Engineer: The target is a putative anti-sigma-factor antagonist from Megalodesulfovibrio gigas: MVTHRLVMTENIVAATVSALRQAAEQAMDSGATRLQLDLARVQDLDSVGLSVLIGISMSLQRAGGALELYNVRDEVFDIIHSMRLDKHFQVHRFPTERDATSS

The starting antibody Fv, numbered sequentially along its heavy (HC) and light (LC) chains, is: VH: QVQLVQSGAEVKKPGASVKVSCKASGYTSTGRFIGWFRQAPGQGLEWIGDIAPGAGFTNYNEIFKGKATMTADTSTNTAYMELSSLRSEDTAVYYCSRYSFIFNEYYWGQGTLVTVSS VL: DIQMTQRPDSLSASVGDRVTMSCKSSQSLQFGGSRINLLTWYQQKPGQPPKLLIYWASNRASGVPDRFSGSGSGTDFTFTISSLQPEDIATYYCQNLLSIPLTFGQGTKVEIK

Predicted complex (target, then binder):
């Protein structure tokens, strides 16, 4: 299991998703079977972006691995959850101040 | 422009093996799966399996396990499929395809006719 | 295994006709309850390899004329040629992309009257 980590610097939407496509393919060319995306700076996900995430997940699963999403903000999580994709992607939500101090 | 060139037609006797090659050219960083398909004369398409060359991971259609063996040589951009214990029912055109679920791009080789006869 | 059934097995139509054919899968092809359905349509002309026309049930591949379209969801899918042309003589296949084995329908052969 070879893991590659990407820090997203832009939203995952039609206008900006080309770099993610290329980075994911390049990681798999290097033998990665697990891709970890840090979404701390991602505030928006449109239908094109979601389709790219699905394509990445399919590709990694076919190679025996998985797509994992980290620091997923509420806005993006709500989109993923409303589409019932939170079980297909391993989604780790962004900690909030309430989460960090939970009692 | 991506091109997939397959090895030439083969005539084999029952019980023999054949190895079909599929070489990609004009290709830099897309199409991470190489799939193999067959089509017997007058019949539909069957998916044999695919290989992810970077990871070396293979997926086989269960009916072809033990019959087909897929490999890839990333240094030459060439994929191979070997068929063992050939029977007349294995007579078909065998296709390779290079595809990506991320780019939704699919490229096909020209096909390799394998004829099994005594 | 997901089984794919196409109807009809063959059809004949005149140039300019609207042509439709169906593909049914034995299990839903929806990805995770999303609006994405992992079904692909191919065209195969005599003596040629298959050519991708429609991916994920409804998206035309690059360079595919807009007379070709796909629709449907779940287990029921339709492929349409809005105005049949002479070069559209081919067999059309649907394929499951949801799970291995990546099974095909038996094909629908389209001929010109």
């Amino acid at each position: 299991m070879v893991t590659h980590r990407l820090v997203m610097t832009e939203n995952i939407v039609a206008a900006t998703v080309s770099a993610l496509r290329q980075a994911a393919e390049q990681a798999m060319d290097s033998g990665a079977t697990r891709l970890q995306l840090d979404l701390a700076r991602v505030q928006d996900l449109d239908s094109v972006g979601l389709s790219v995430l699905i394509g990445i997940s399919m590709s990694l699963q076919r190679a025996g691995g998985a797509l994992e999403l980290y620091n997923v903000r509420d806005e993006v999580f709500d989109i993923i959850h409303s589409m019932r994709l939170d079980k297909h992607f391993q989604v780790h939500r962004f900690p909030t101040e309430r989460d960090a101090t939970s009692s | 422009q991506v091109q997939l060139v397959q090895s030439g037609a083969e005539v084999k006797k029952p019980g023999a093996s054949v190895k079909v090659s599929c070489k990609a050219s004009g290709y830099t960083s897309t199409g991470r799966f190489i799939g193999w398909f067959r089509q017997a004369p007058g019949q539909g398409l069957e998916w044999i399996g695919d290989i992810a060359p970077g990871a070396g991971f293979t997926n086989y259609n269960e009916i072809f396990k033990g019959k087909a063996t897929m490999t890839a040589d990333t240094s030459t951009n060439t994929a191979y499929m070997e068929l063992s214990s050939l029977r007349s029912e294995d007579t078909a055109v065998y296709y390779c395809s290079r595809y990506s679920f991320i780019f939704n791009e699919y490229y096909w080789g020209q096909g390799t006719l394998v004829t099994v006869s005594s | 295994d997901i089984q794919m059934t196409q109807r009809p097995d063959s059809l004949s139509a005149s140039v300019g006709d609207r042509v439709t054919m169906s593909c049914k899968s034995s299990q839903s092809l929806q990805f995770g309850g999303s609006r994405i359905n992992l079904l692909t349509w191919y065209q195969q002309k005599p003596g040629q390899p298959p050519k991708l026309l429609i991916y994920w049930a409804s998206n035309r591949a690059s360079g595919v004329p807009d007379r070709f379209s796909g629709s449907g969801s779940g287990t029921d899918f339709t492929f349409t040629i809005s105005s049949l042309q002479p070069e559209d003589i081919a067999t059309y296949y649907c394929q499951n992309l949801l799970s291995i084995p990546l099974t095909f329908g038996q094909g629908t052969k389209v001929e010109i009257k």

Analyst: All structures and binding effects here are model predictions, and experiments might show otherwise.

Engineer: HC T30, in CDR-H1, has no steady contact with the target. Does HC T30N make the association less stable?

Analyst: No, predicted stability is about the same. The asparagine only grazes target D29, apparently too lightly to matter, so the starting design stays as the template.

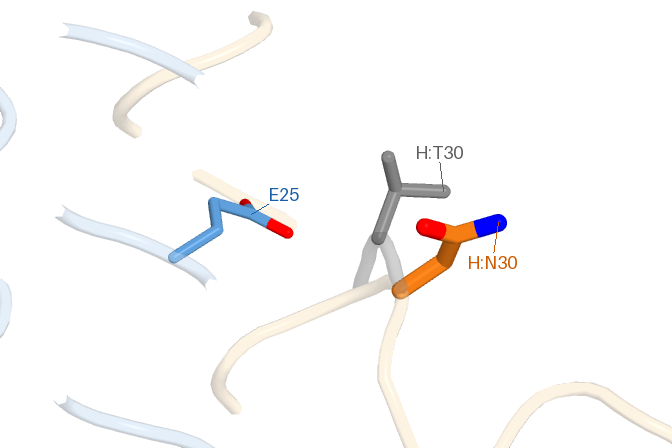
HC T30N near target E25, with the old side chain gray, the new one orange and the target's residues blue. In every panel, a dashed line is a polar contact in that particular model; the discussion ignores those that don't recur across predictions.

Engineer: LC S34 in CDR-L1 brushes target I54, M83 and L85, and LC I100 in CDR-L3 brushes target R62. Does binding survive LC S34T/I100L intact?

Analyst: Yes, and it is predicted to improve, making this the template. LC T34 packs against M83 and L85, and LC L100 against R62. Threonine's extra methyl and leucine's different branching may both tighten loose contacts, though their contributions can't be separated.

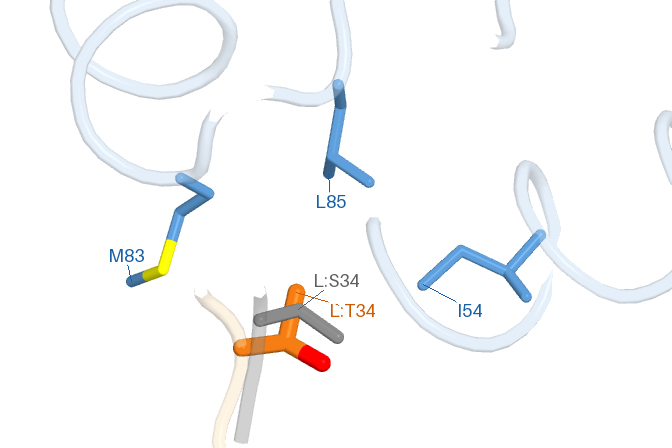
LC S34T with target I54, M83 and L85.

Engineer: HC F57 in CDR-H2 rests on target R62, A63 and G64, and LC F31 in CDR-L1 on target I54, L85 and H88. Does the HC F57I/LC F31L variant lose affinity?

Analyst: Yes, predicted affinity falls. HC I57 keeps only A63, LC L31 keeps only H88, and the backbone hydrogen bond from LC G33 to target M83 disappears. The aliphatic side chains probably cover these surfaces less well than flat rings.

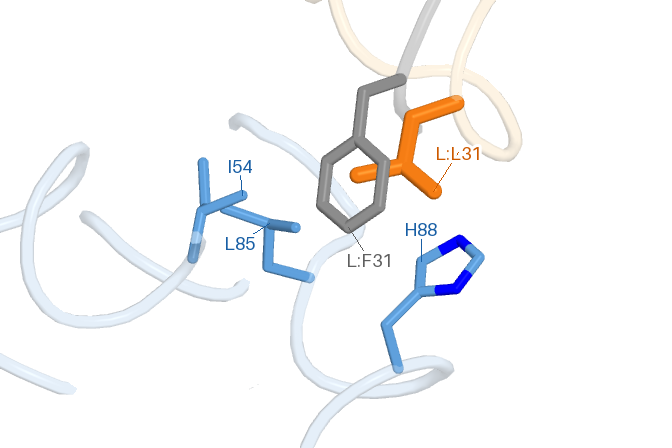
LC F31L with target I54, L85 and H88.

Engineer: HC F33 in CDR-H1 lies against target S59 and R62, and LC W56 in CDR-L2 against target S51, I54 and G55. How does HC F33E/LC W56Y compare with the template?

Analyst: It probably matches it, and isn't kept. The glutamate holds the same partners, while the tyrosine only skims S51 and G55. A new salt bridge from HC R98 to target E25 may offset the lost packing.

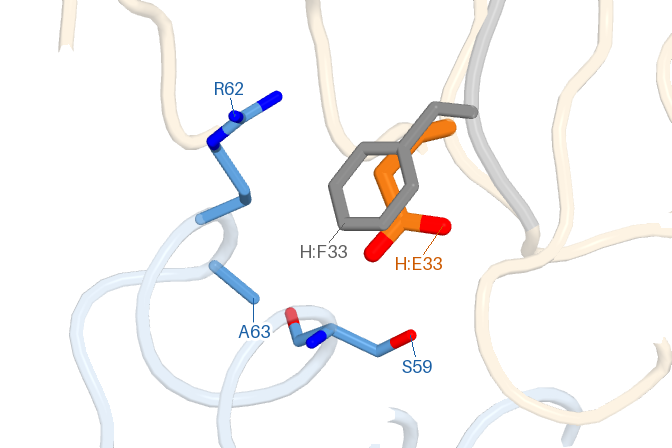
HC F33E with target S59, R62 and A63.

Engineer: HC F101 in CDR-H3 spans target G55, M58, S59 and R62, and LC L38 in CDR-L1 touches M58. Does HC F101V/LC L38W destabilize the association?

Analyst: Yes, the modelled association becomes far less stable. Valine reaches only G55, and the salt bridge from HC D50 to R62 goes. The tryptophan packs on I54 and M58, but likely can't replace a ring lying along the helix, and its bulk may itself hurt.

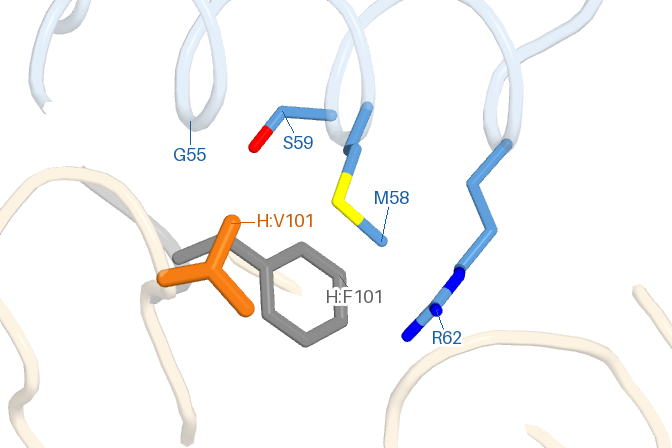
HC F101V with target G55, M58, S59 and R62.

Engineer: HC G31 in CDR-H1 grazes target E25. Does binding hold up under HC G31R/F101H, which also replaces that ring on the helix?

Analyst: No, it is predicted to weaken greatly. The arginine hardly reaches target D29, and histidine keeps G55 and M58 but gives up S59 and R62. This suggests that HC 101 needs a large nonpolar ring, though the arginine could share the blame.

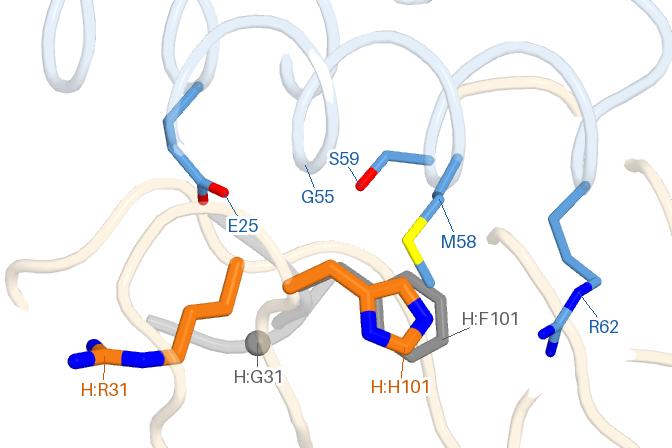
HC G31R/F101H with target E25, G55, M58, S59 and R62.

Engineer: HC R32 in CDR-H1 forms salt bridges with target E25 and D29, hydrogen-bonds to the E25 backbone and packs on M28 and D29. HC S100 in CDR-H3 hydrogen-bonds to E25. Does HC R32K/S100R cost affinity?

Analyst: Yes, a great deal by prediction. The lysine merely packs on D29, while HC R100 and R98 pair with E25. Positive charge alone seems insufficient: arginine's broad, branched tip at HC 32 may be needed, or HC 100 may lack room.

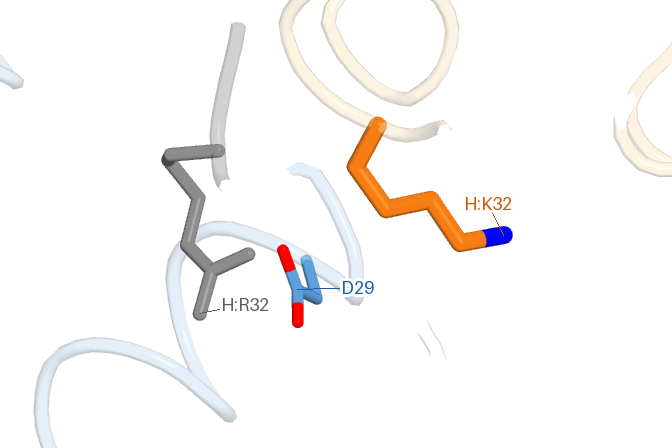
HC R32K with target D29, the old binder overlaid on the new pose.

Engineer: HC I102 in CDR-H3 nestles among target R21, E25, M28 and I56, and LC W56 covers S51, I54 and G55. Evaluate HC I102H/LC W56Q against the template.

Analyst: It probably underperforms by a wide margin. The histidine keeps most of those neighbours, but the glutamine trades the ring's packing for a hydrogen bond to S51, and HC S100 loses its bond to E25. Polar groups likely suit these hydrophobic patches poorly.

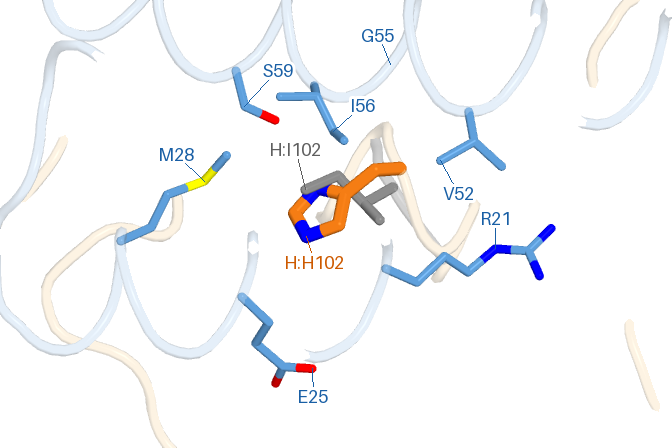
HC I102H with target R21, E25, M28, G55 and I56.

Engineer: HC Y99 in CDR-H3 lightly touches target R62, and LC T34 sits on M83 and L85. Is the association less stable with HC Y99F/LC T34I?

Analyst: Yes, computed stability drops. The phenylalanine still just touches R62, but the isoleucine has no lasting target contact. That site may prefer a smaller side chain, although the missing tyrosine hydroxyl could also matter.

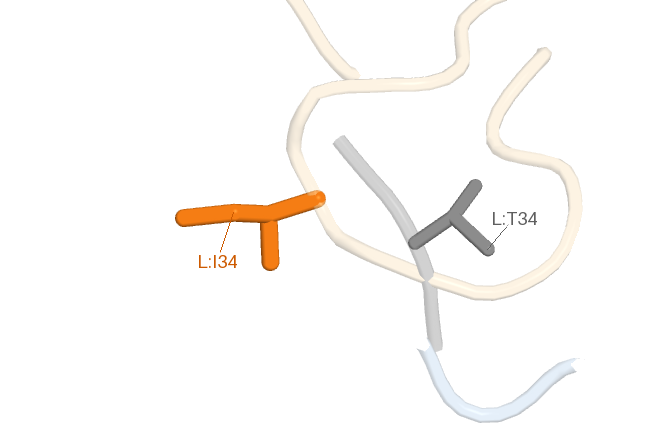
LC T34I, with the old binder overlaid on the new pose and no target residue close enough to draw.

Engineer: HC A55 in CDR-H2 skims target G31 and T33. Does binding come through HC A55T intact?

Analyst: Yes, it is predicted to be about unchanged, and the template stays. Threonine packs against both loop residues, but that contact seems to add little.

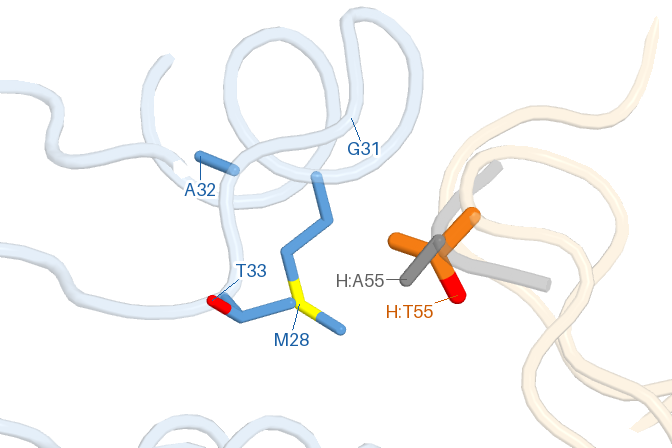
HC A55T with target M28, G31, A32 and T33.

Engineer: HC F57 contacts target R62, A63 and G64, and LC F31 contacts I54, L85 and H88. Does the HC F57H/LC F31Y variant lose affinity?

Analyst: No, it gains predicted affinity and becomes the template. Histidine keeps A63 and G64, and tyrosine keeps all its predecessor's partners. Retaining rings while adding polar groups may suit these sites, but the contacts don't clearly explain the gain or assign it to either substitution.

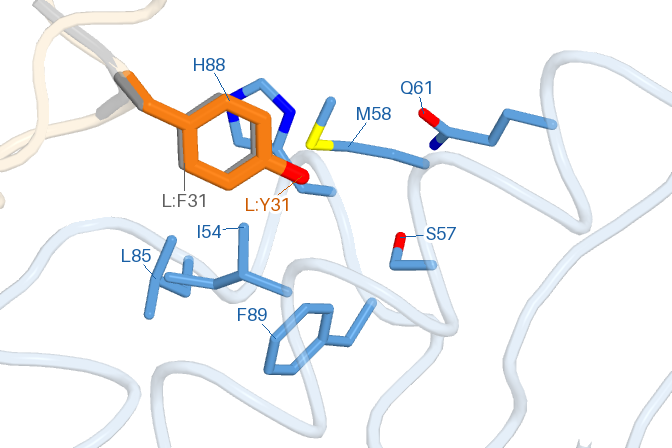
LC F31Y with target I54, M58, L85 and H88.

Engineer: HC A55 still only skims the target loop, and HC F103 in CDR-H3 leans on target R21 and E25. How does HC A55Y/F103Y measure up?

Analyst: It probably falls far short of the template. HC Y55 packs on target G31, T33 and A63, and HC Y103 keeps R21 and E25, so the contacts don't account for the drop. Crowding at HC 55 or an ill-placed hydroxyl at HC 103 is possible.

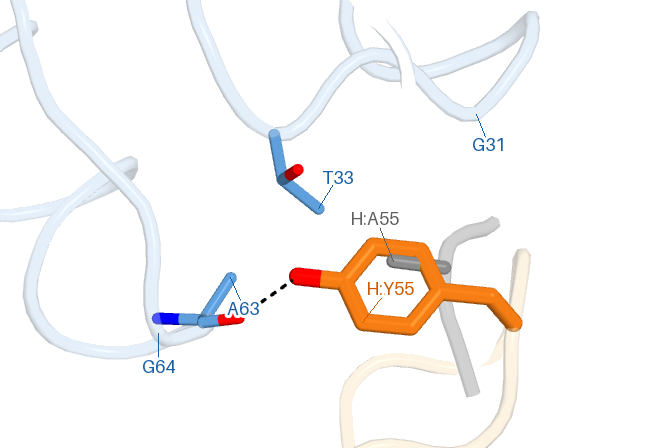
HC A55Y with target G31, T33, A63 and G64.

Engineer: HC H57 touches target A63 and G64, and LC T34 touches M83 and L85. Does HC H57Y/LC T34V make the association less stable?

Analyst: Yes, the model has it less stable, although tyrosine adds R62 and valine keeps both partners. The contacts offer no explanation. Valine, like isoleucine, lacks threonine's hydroxyl, which might matter, as might the larger ring at HC 57.

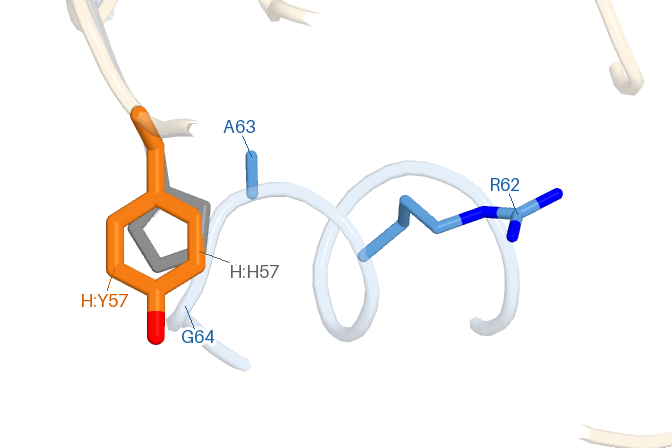
HC H57Y with target R62, A63 and G64.

Engineer: LC G33 in CDR-L1 makes a backbone-to-backbone hydrogen bond with target M83. Does binding survive LC G33Q?

Analyst: Yes, it is expected to stay intact, with no gain to carry forward. The bond persists and glutamine packs on M83 and R84, so glycine appears dispensable here.

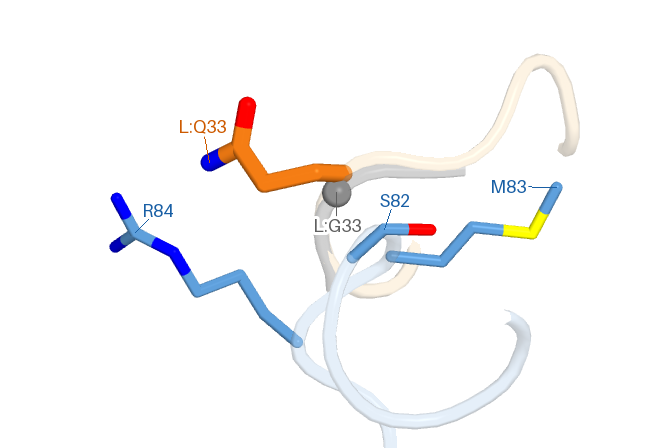
LC G33Q with target S82, M83 and R84.

Engineer: In this template, the HC G31 backbone hydrogen-bonds to target D29. Does HC G31S lower affinity?

Analyst: No, predicted affinity is preserved, and the template is unchanged. Serine only brushes D29, but new packing of HC A52 on target A63 and HC I102 on M28 may compensate.

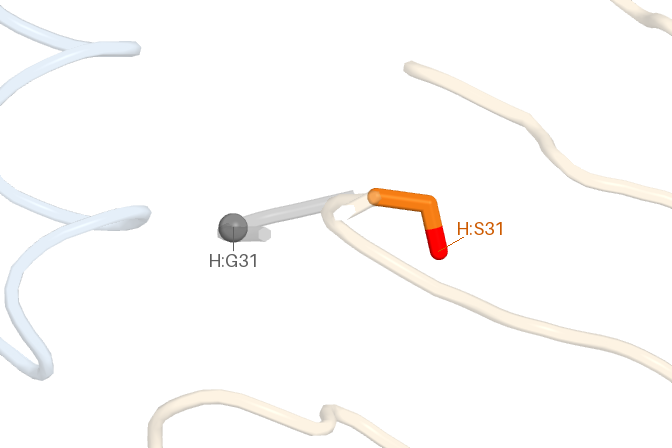
HC G31S, with the old binder overlaid on the new pose and no target residue near enough to draw.

Engineer: HC I102 now packs among target R21, A24, I56 and S59, with its backbone hydrogen-bonded to R21. Evaluate HC I102Y.

Analyst: It probably underperforms the template. Tyrosine lies on R21, E25 and G55, without the backbone bond. HC F101 loses M58 and R62, and HC R32 loses its E25 salt bridge. The ring likely fits poorly between the helices and displaces its neighbours.

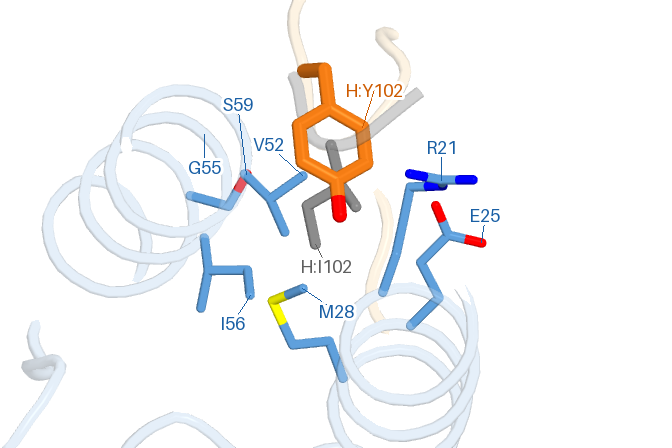
HC I102Y with target R21, E25, G55, I56 and S59.

Engineer: The HC T30 backbone now hydrogen-bonds to target D29. Does HC T30N destabilize the association in this template?

Analyst: No, the predicted association becomes more stable, and this is the new template. Asparagine keeps the bond and packs on D29, while LC Y31 gains a hydrogen bond to target H88. The substitution was neutral earlier, so its benefit probably depends on the loop already sitting against D29.

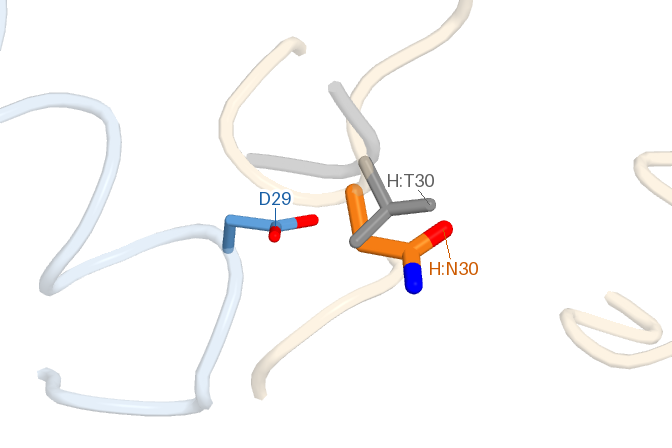
HC T30N with target D29.

Engineer: HC D50 in CDR-H2 packs on target R62 and forms a salt bridge with it, and LC G33 bonds to the M83 backbone. Does binding survive HC D50W/LC G33V intact?

Analyst: No, it weakens in the prediction. Tryptophan packs on R62 without the salt bridge, and the bond from LC Y31 to H88 goes. Valine keeps the backbone bond and packs on M83 and R84, as the tolerated glutamine did, so the lost charge pair is the likelier cause.

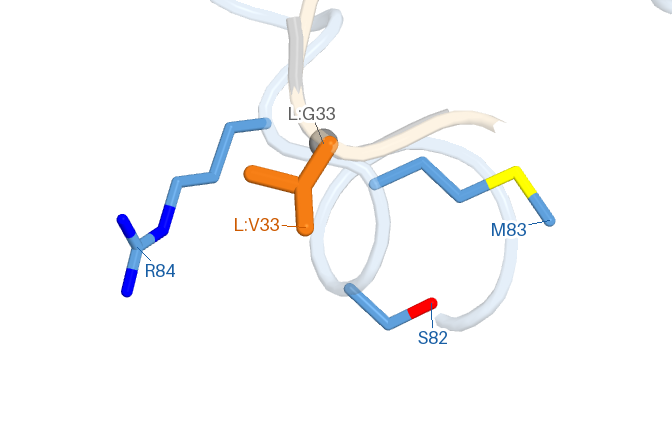
LC G33V with target S82, M83 and R84.

Engineer: Which design is best overall?

Analyst: The one carrying HC T30N/F57H and LC F31Y/S34T/I100L, predicted to bind far better than the start: VH: QVQLVQSGAEVKKPGASVKVSCKASGYTSNGRFIGWFRQAPGQGLEWIGDIAPGAGHTNYNEIFKGKATMTADTSTNTAYMELSSLRSEDTAVYYCSRYSFIFNEYYWGQGTLVTVSS VL: DIQMTQRPDSLSASVGDRVTMSCKSSQSLQYGGTRINLLTWYQQKPGQPPKLLIYWASNRASGVPDRFSGSGSGTDFTFTISSLQPEDIATYYCQNLLSLPLTFGQGTKVEIK

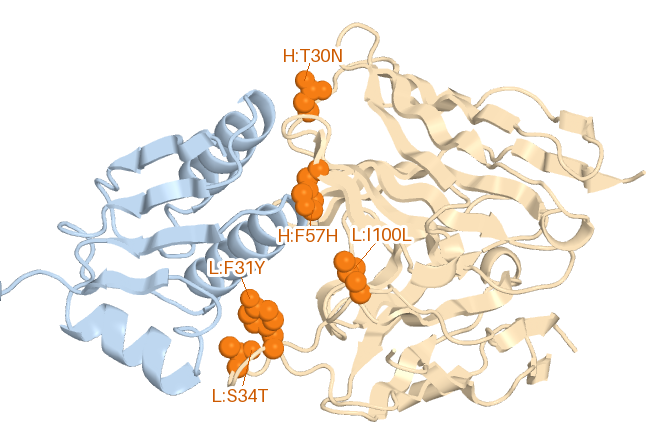
The final complex, with the target pale blue, the binder pale orange and side chains that differ from the start as orange spheres.

Engineer: What does this target want from a binder?

Analyst: The predictions favor a nonpolar core in CDR-H3: phenylalanine at HC 101 along target G55 to R62, isoleucine at HC 102 between the helices, and phenylalanine at HC 103 on R21 and E25. Around it, they favor arginine at HC 32 for E25, asparagine at HC 30 for D29, aspartate at HC 50 and leucine at LC 100 for R62, and histidine at HC 57 over A63 and G64. The target's patch around I54, M83, L85 and H88 appears to suit aromatics at LC 31 and 56 and threonine at LC 34.

They disfavor a smaller or polar side chain at HC 101, rings at HC 102, purely aliphatic replacements at LC 34, and disrupting the salt bridges, though much of this rests on paired substitutions. Extra contact at the rim, as with HC A55T or LC G33Q, brings no predicted gain by itself.